The target was cyclic phosphodiesterase from Mesangiospermae: MDPTDQSPEEVYSVWALPPEPVRDRFRRIMEGLRAAYGGPAFEPHVTVVGDFRGRRSEAVKVVGASDHCCANFGYNRKTPYMPHVSLLYGDLTDEEKEEARKKAEELDKDIYVLEFEISELALYRTDTTDKTLESWELVEVCHLGS

The starting antibody Fv, numbered sequentially along each chain, was: VH: EVQLVESGGGLVQPGGSLRLSCAASGFTFSDSSLHWVRQAPGKGLEWVGWIDLSSGSTDYADSVKGRFTISADTSKNTAYLQMNSLRAEDTAVYYCARLYVREQYWGQGTLVTVSS VL: DIQMTQSPSSLSASVGDRVTITCRASQDIGSNPAWYQQKPGKAPKLLIYSASKLQSGVPSRFSGSGSGTDFTLTISSLQPEDFATYYCQQYFSLPRTFGQGTKVEIK

The two are predicted to dock like this:
Amino acid sequence: MDPTDQSPEEVYSVWALPPEPVRDRFRRIMEGLRAAYGGPAFEPHVTVVGDFRGRRSEAVKVVGASDHCCANFGYNRKTPYMPHVSLLYGDLTDEEKEEARKKAEELDKDIYVLEFEISELALYRTDTTDKTLESWELVEVCHLGS
Amino acid sequence: EVQLVESGGGLVQPGGSLRLSCAASGFTFSDSSLHWVRQAPGKGLEWVGWIDLSSGSTDYADSVKGRFTISADTSKNTAYLQMNSLRAEDTAVYYCARLYVREQYWGQGTLVTVSS
Amino acid sequence: DIQMTQSPSSLSASVGDRVTITCRASQDIGSNPAWYQQKPGKAPKLLIYSASKLQSGVPSRFSGSGSGTDFTLTISSLQPEDFATYYCQQYFSLPRTFGQGTKVEIK
Repeated sequence: MDPTDQSPEEVYSVWALPPEPVRDRFRRIMEGLRAAYGGPAFEPHVTVVGDFRGRRSEAVKVVGASDHCCANFGYNRKTPYMPHVSLLYGDLTDEEKEEARKKAEELDKDIYVLEFEISELALYRTDTTDKTLESWELVEVCHLGS
Repeated sequence: EVQLVESGGGLVQPGGSLRLSCAASGFTFSDSSLHWVRQAPGKGLEWVGWIDLSSGSTDYADSVKGRFTISADTSKNTAYLQMNSLRAEDTAVYYCARLYVREQYWGQGTLVTVSS
Repeated sequence: DIQMTQSPSSLSASVGDRVTITCRASQDIGSNPAWYQQKPGKAPKLLIYSASKLQSGVPSRFSGSGSGTDFTLTISSLQPEDFATYYCQQYFSLPRTFGQGTKVEIK
């Protein structure tokens, strides 16, 4: 922690981003779900480090540490798609979640068995009070080595 | 109390242009998907196109592709259907609708008549 | 594009009759049809979504069935307020497409 840093403390998250061909496929599913249920757009991702509070310069350092943590604790850069990829943002009932899962499979029948390699980590500022997600900001991208 | 109100309909000659508006209230506009659906007099319903206001994505029926454009002004909570190169077969009541699986809202429609 | 073929185009029925309307999709759409009721001069009203789920506030005499390509709307005992035109619609993919409609008239 840099004691001279006077920037505000904000909420951040570290996301693993699927490669673009896979992201496009998820984006199409997510558009279909939003057409059916509403909700804001966001980038397809897997959460690596959930919400944490800090200053911007500290959060940027967490992205580097997250890459080392993933490598050190056996995070698999090659990962099958699992329900871990968020497809729809919102407070859904259990029934609505199940309907959304069925809809995703109807939009793309192979989505739940898709495998892909993670090549990027992204640091986002994620103001959890903003339900529209309009204030959510990409801060930094870290490209994982091949 | 969701409301969708279409306006801008009227009489226009073939080859002309017209812009319809859909004023929305009672829901978060920027997170919405809105559809335009039309119905020729005495005929069935035909989907025209849609916009996803979160992403800006649009899509159109083949019958209007290249001639119609959907846009929006989020500061005014209003979507637009710009209709160019109008033809007699475009004569219809035009509805703006939010078509979610469990919750749908339709406007009252606005009549567009394309005639010489 | 997915075509929705609806039949019959019209029918005459008496109050109390059982009415059945069918809709066939040109390809498998899973459980993605909706059914609408439309009265003259009014916007369509959603009755059934996800092939068989009844919209809130819709009377239980309406029911939907089917999956894949063949779908049915049933009114178990026709009431005076049910004389209207009915449409199926698929929302599996864009463009969303409607059946041609079925006009239900009083006999």

All structures were computed, and every binding outcome was judged from those modelled interfaces rather than measured.

The first step combined light Asn32Tyr and Lys53Thr, and the variant was predicted to lose affinity against the starting design, which remained the template. Light Asn32 had hydrogen-bonded to target Lys103 and Glu106, and light Lys53 had formed a salt bridge with Glu99 on the same target helix. The variant could not be placed reliably. Losing these polar partners was a plausible cause, though neither mutation could be singled out.

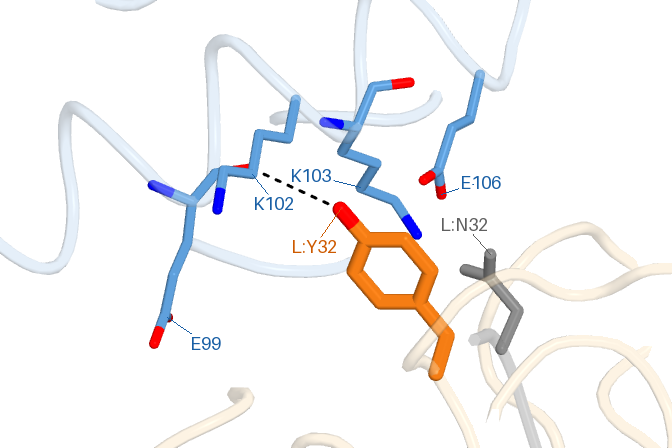
Light Asn32Tyr is shown near target Glu99, Lys102, Lys103 and Glu106, with the old side chain gray, the new one orange and target residues blue. The close-ups each come from a single predicted structure, whose polar contacts are dashed; the description keeps to bonds found in a majority of the models.

Against the template, heavy Asp31Ser with light Pro95Arg likely tied on predicted binding, and neither was kept. In CDR-H1, Asp31 had rested against target loop residues Gly39 and Pro40, while the smaller serine retained only Pro40. Light position 95 made no lasting contact as either residue, although neighbouring light Leu94 now reached target Glu31. The heavy-chain aspartate appeared dispensable.

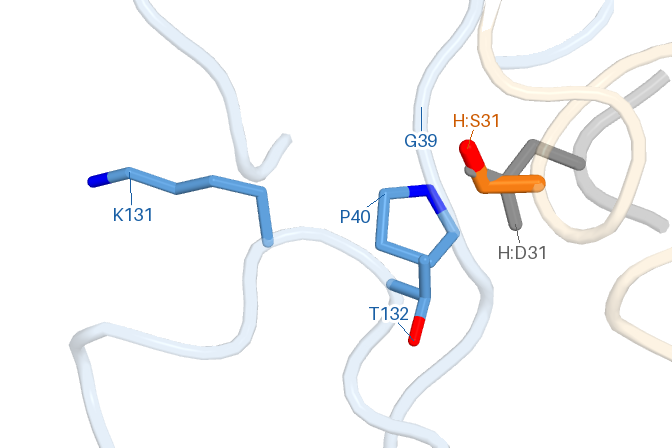
Heavy Asp31Ser is shown with target Gly39, Pro40, Lys131 and Thr132.

Making heavy Ser54Asp, Leu99Met and Val101Pro left the template as the better predicted binder. Heavy Ser54 had sat against target Pro40 and Ala41, heavy Leu99 had grazed target Ala35, and heavy Val101 had shared a backbone hydrogen bond with target Ala36. No dependable complex emerged. Proline lacks an amide hydrogen and restricts the backbone, so it may have broken that bond, but the new charge at heavy position 54 could also have hurt.

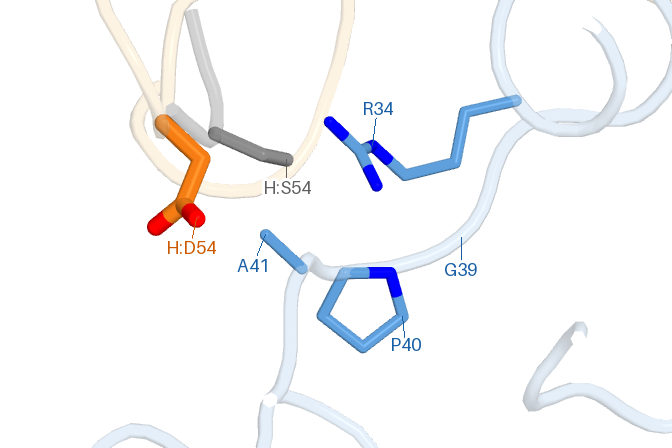
Heavy Ser54Asp is shown with target Arg34, Gly39, Pro40 and Ala41.

Heavy Trp50Ile did not appreciably move predicted binding, and the template stood. The CDR-H2 tryptophan had lain against target Ala35, which isoleucine scarcely reached, and the hydrogen bond from heavy Ser57 to target Glu31 also disappeared. Neither the large ring nor that bond seemed essential.

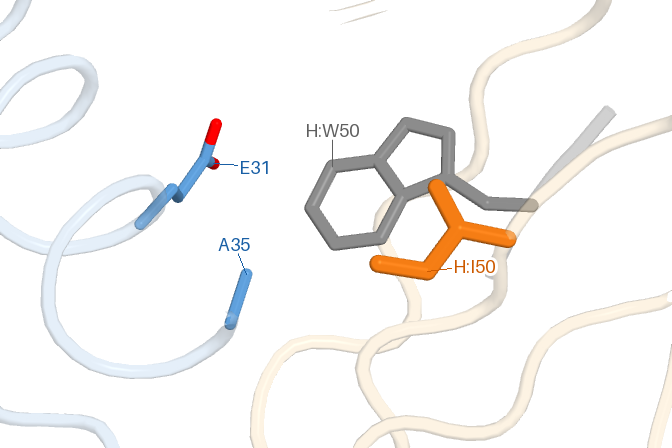
Heavy Trp50Ile is shown with target Glu31 and Ala35.

With heavy Ser57Lys, predicted binding went down. The serine had hydrogen-bonded to target Glu31, and although lysine could in principle pair with that acid, the model found no convincing arrangement. Since the previous step had shed the same bond without evident cost, the likelier problem was accommodating a long, charged side chain in CDR-H2.

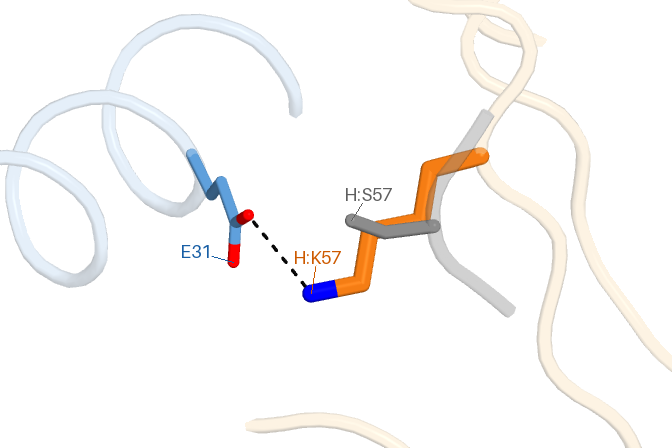
Heavy Ser57Lys is shown beside target Glu31.

For light Ser31Tyr, the model expected binding to fall. This CDR-L1 serine had only brushed target Glu106, yet with tyrosine the antibody's placement became uncertain. There was little contact to lose, which suggested that the bulky ring fitted poorly beside the target helix.

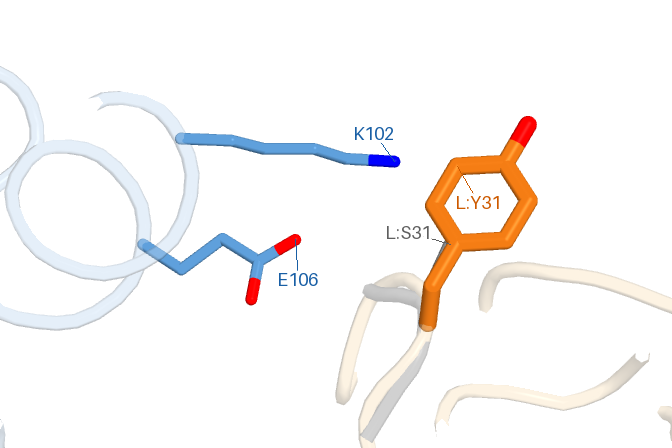
Light Ser31Tyr is shown with target Lys102 and Glu106, the variant overlaid on the template's pose.

The variant carrying heavy Ser30Thr, Tyr100Asn and Arg102Lys was predicted to keep roughly the template's affinity and was not carried forward. The conservative mutations preserved their chemistry: heavy Thr30 still hydrogen-bonded to target Glu134, and heavy Lys102 still paired with target Glu96. In CDR-H3, Tyr100 had covered target Ala36, Tyr37 and Gly38, whereas asparagine met only Gly38. Heavy Val101 lost its hold on target Ala36, and heavy Asp31 left target Gly39. A new hydrogen bond from light Arg96 to the backbone of target Ala36 may have compensated.

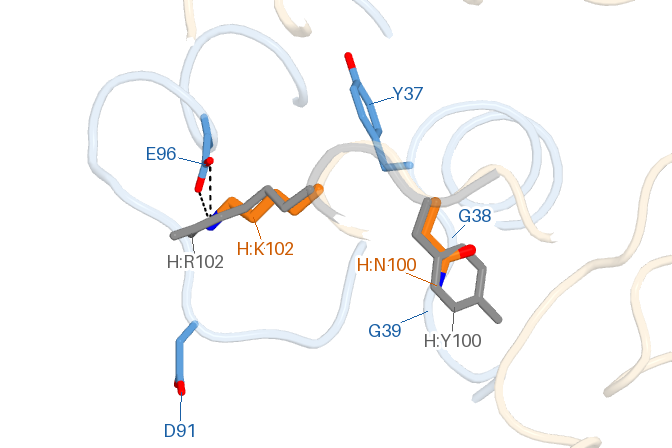
Heavy Tyr100Asn and Arg102Lys are shown with target Tyr37, Gly38, Gly39, Asp91 and Glu96, the template overlaid on the variant's pose.

Against the template, heavy Ser30Arg with Asp52Gln likely lost on predicted binding. Heavy Ser30 had hydrogen-bonded to target Glu134, while heavy Asp52 had formed a salt bridge with target Arg34 close to the like charge of target Glu31. The variant had no trustworthy placement. Losing the bridge may have outweighed any relief from repulsion, or arginine may have been too long for its site.

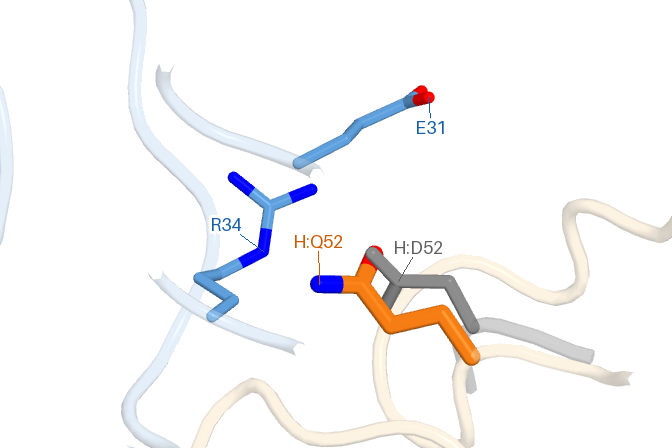
Heavy Asp52Gln is shown with target Glu31 and Arg34, the variant overlaid on the template's pose.

Introducing heavy Tyr100Lys left the template as the stronger binder in the model. The ring had lain across target Ala36, Tyr37 and Gly38, where a helix gives way to a loop, and the lysine variant settled into no clear position. Asparagine had been tolerated here alongside other mutations, so lysine's charge or flexible length seemed a better explanation than loss of the ring alone.

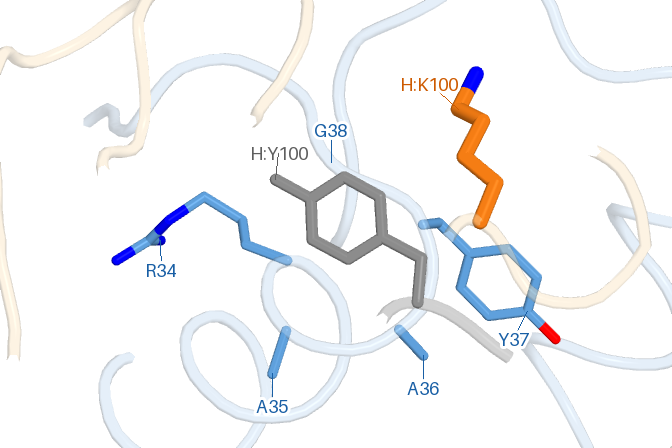
Heavy Tyr100Lys is shown with target Arg34 through Gly38.

Heavy Asp31Leu with light Tyr91Asp impaired predicted binding. Heavy Asp31 had contacted target Gly39 and Pro40, and light Tyr91 had hydrogen-bonded through its backbone to target Lys103. The new complex was too uncertain to show contacts. A backbone bond can survive substitution, but trading an aromatic for an acid may have unsettled CDR-L3, and the leucine could equally have contributed.

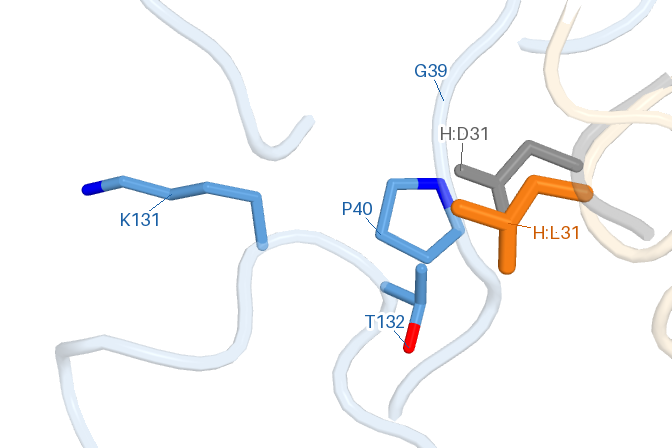
Heavy Asp31Leu is shown with target Gly39, Pro40, Lys131 and Thr132, the variant overlaid on the template's pose.

With heavy Asp31Ser and light Leu94Phe, predicted binding went up, and this variant became the template. Heavy Ser31 again kept target Pro40 and let go of Gly39. Light Leu94 had made no consistent contact, while phenylalanine just reached target Ala35. The earlier tie involving heavy Asp31Ser hinted that the phenylalanine mattered, but it was never tested alone, and such faint contact did not explain the gain.

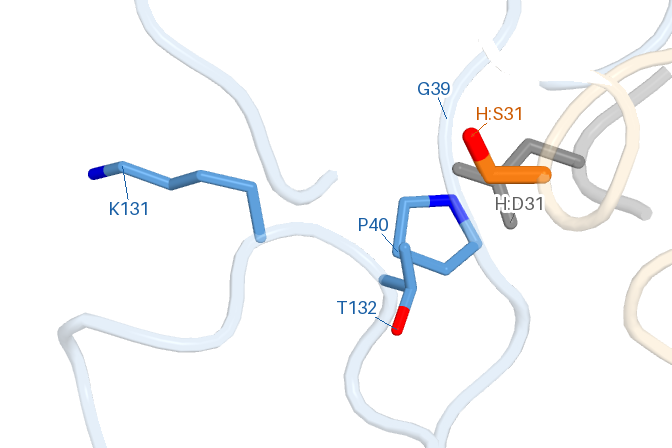
Heavy Asp31Ser is shown beside target Gly39, Pro40, Lys131 and Thr132.

For heavy Ser54Gly with light Lys53Thr, the model expected binding to fall. In the new template, heavy Ser54 nestled against target Pro40 and Ala41 and hydrogen-bonded to the latter's backbone, while light Lys53 bridged target Glu95 and Glu99. Without the hydroxyl and the positive charge, no reliable complex was found. Both variants containing light Lys53Thr had now fared worse, which pointed to its salt bridges without isolating them.

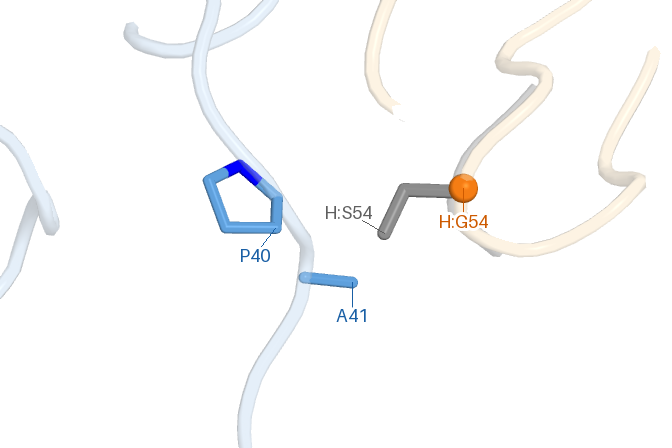
Heavy Ser54Gly is shown with target Pro40 and Ala41, the variant overlaid on the template's pose.

The light Phe92Leu variant was predicted to gain affinity and became the template. Phenylalanine had leaned only on target Glu106, whereas leucine fitted against target Lys102, Lys103 and Glu106 and hydrogen-bonded through its own backbone to Lys103. The antibody shifted, bringing heavy Ser33 onto target Ala35 and giving heavy Ser54 and Ser55 hydrogen bonds to target Arg34 and Glu31, respectively. Heavy Ser31 left target Pro40, and heavy Ser54 lost its bond to target Ala41. The smaller hydrophobic side chain probably let CDR-L3 sit closer to the helix.

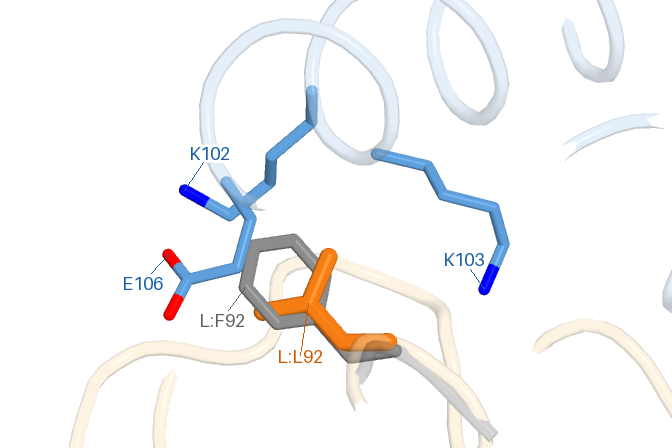
Light Phe92Leu is shown with target Lys102, Lys103 and Glu106, the earlier binder overlaid on the variant's pose.

Against that template, light Asn32Phe, Ser93Gly and Pro95Arg likely won on predicted binding, and all were carried forward. Light Asn32 had by then only skimmed target Glu99 and Lys102, while phenylalanine lay against target Lys102 and Lys103, whose long hydrocarbon stems can support a ring. Light Gly93 exchanged serine's contact with target Glu106 for glancing ones with target Gly32, Ala35 and Leu107, and light position 95 still made no stable contact. The antibody shifted again, giving up the previous step's new heavy-chain contacts, while heavy Ser31 settled on target Gly39 and Pro40 with a backbone hydrogen bond to Gly39. The gain could not be assigned to any one mutation.

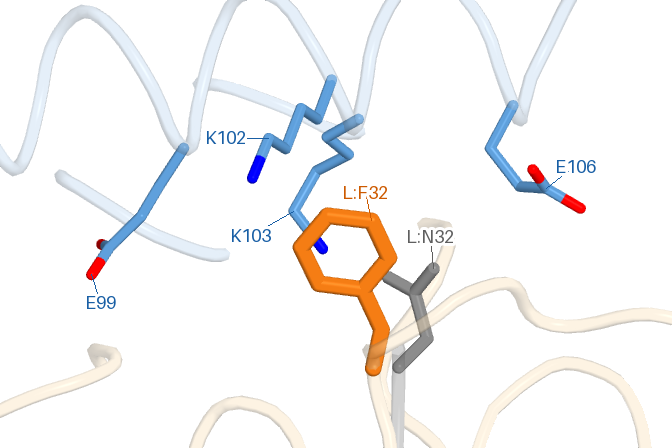
Light Asn32Phe is shown with target Glu99, Lys102, Lys103 and Glu106, the earlier binder overlaid on the variant's pose.

Making light Leu92Gln left the template as the better predicted binder. Glutamine retained the backbone hydrogen bond to target Lys103 but lost leucine's packing against target Glu106 and Leu107. Light Phe32 traded target Lys102 for Glu106, and light Asp28 no longer sat near that glutamate's like charge. The decline despite this relief suggested that nonpolar packing at light position 92 mattered beyond the backbone bond.

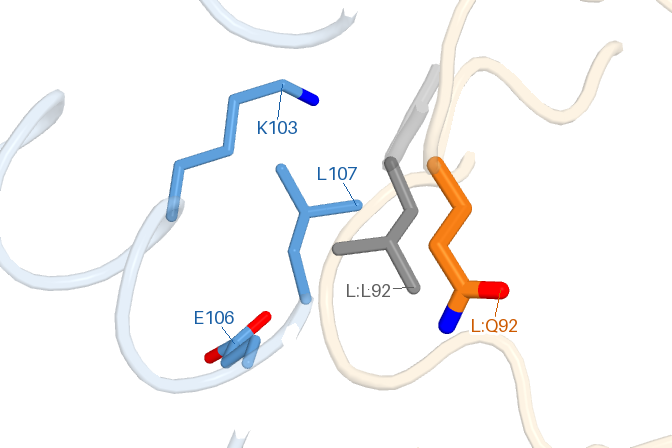
Light Leu92Gln is shown with target Lys103, Glu106 and Leu107.

The best design carried heavy Asp31Ser and light Asn32Phe, Phe92Leu, Ser93Gly, Leu94Phe and Pro95Arg. It was predicted to bind far better than the start, with moderate confidence in the modelled interface.

Its sequence was: VH: EVQLVESGGGLVQPGGSLRLSCAASGFTFSSSSLHWVRQAPGKGLEWVGWIDLSSGSTDYADSVKGRFTISADTSKNTAYLQMNSLRAEDTAVYYCARLYVREQYWGQGTLVTVSS VL: DIQMTQSPSSLSASVGDRVTITCRASQDIGSFPAWYQQKPGKAPKLLIYSASKLQSGVPSRFSGSGSGTDFTLTISSLQPEDFATYYCQQYLGFRRTFGQGTKVEIK

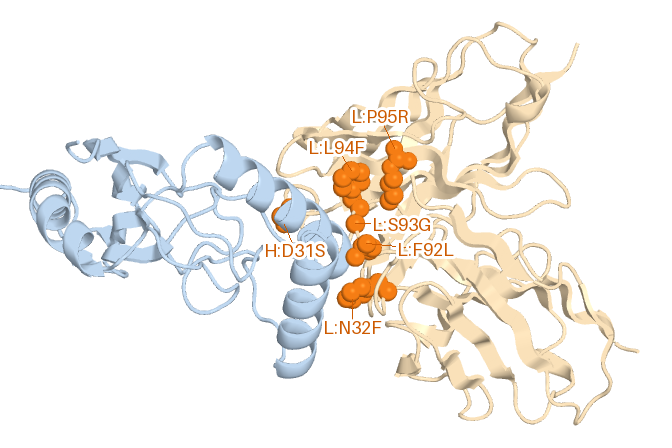
The whole final complex is shown with the target pale blue, the binder pale orange and side chains that differ from the start as orange spheres.

Overall, the predictions favored a binder spanning two target regions. Along target Glu31 to Ala41, they favored small polar residues at heavy positions 31, 54 and 57, heavy Asp52 opposite target Arg34, and heavy Tyr100 and Val101 over the helix end, with a hydroxyl at heavy position 30 reaching target Glu134. Along target Glu95 to Leu107, they favored positive charges at heavy position 102 and light position 53 facing the acidic start of that stretch. Further along, they favored nonpolar packing from light Phe32 and Leu92, with backbone bonds from light Tyr91 and Leu92 to target Lys103. Light Leu92 had the clearest support, beating both phenylalanine and glutamine in single mutations.

The predictions disfavored lysine at heavy positions 57 and 100 and tyrosine at light position 31. Less directly, because those mutations came in combinations, they argued against proline at heavy position 101, an acid at light position 91, replacing heavy Ser54, and removing the charges of heavy Asp52 or light Lys53.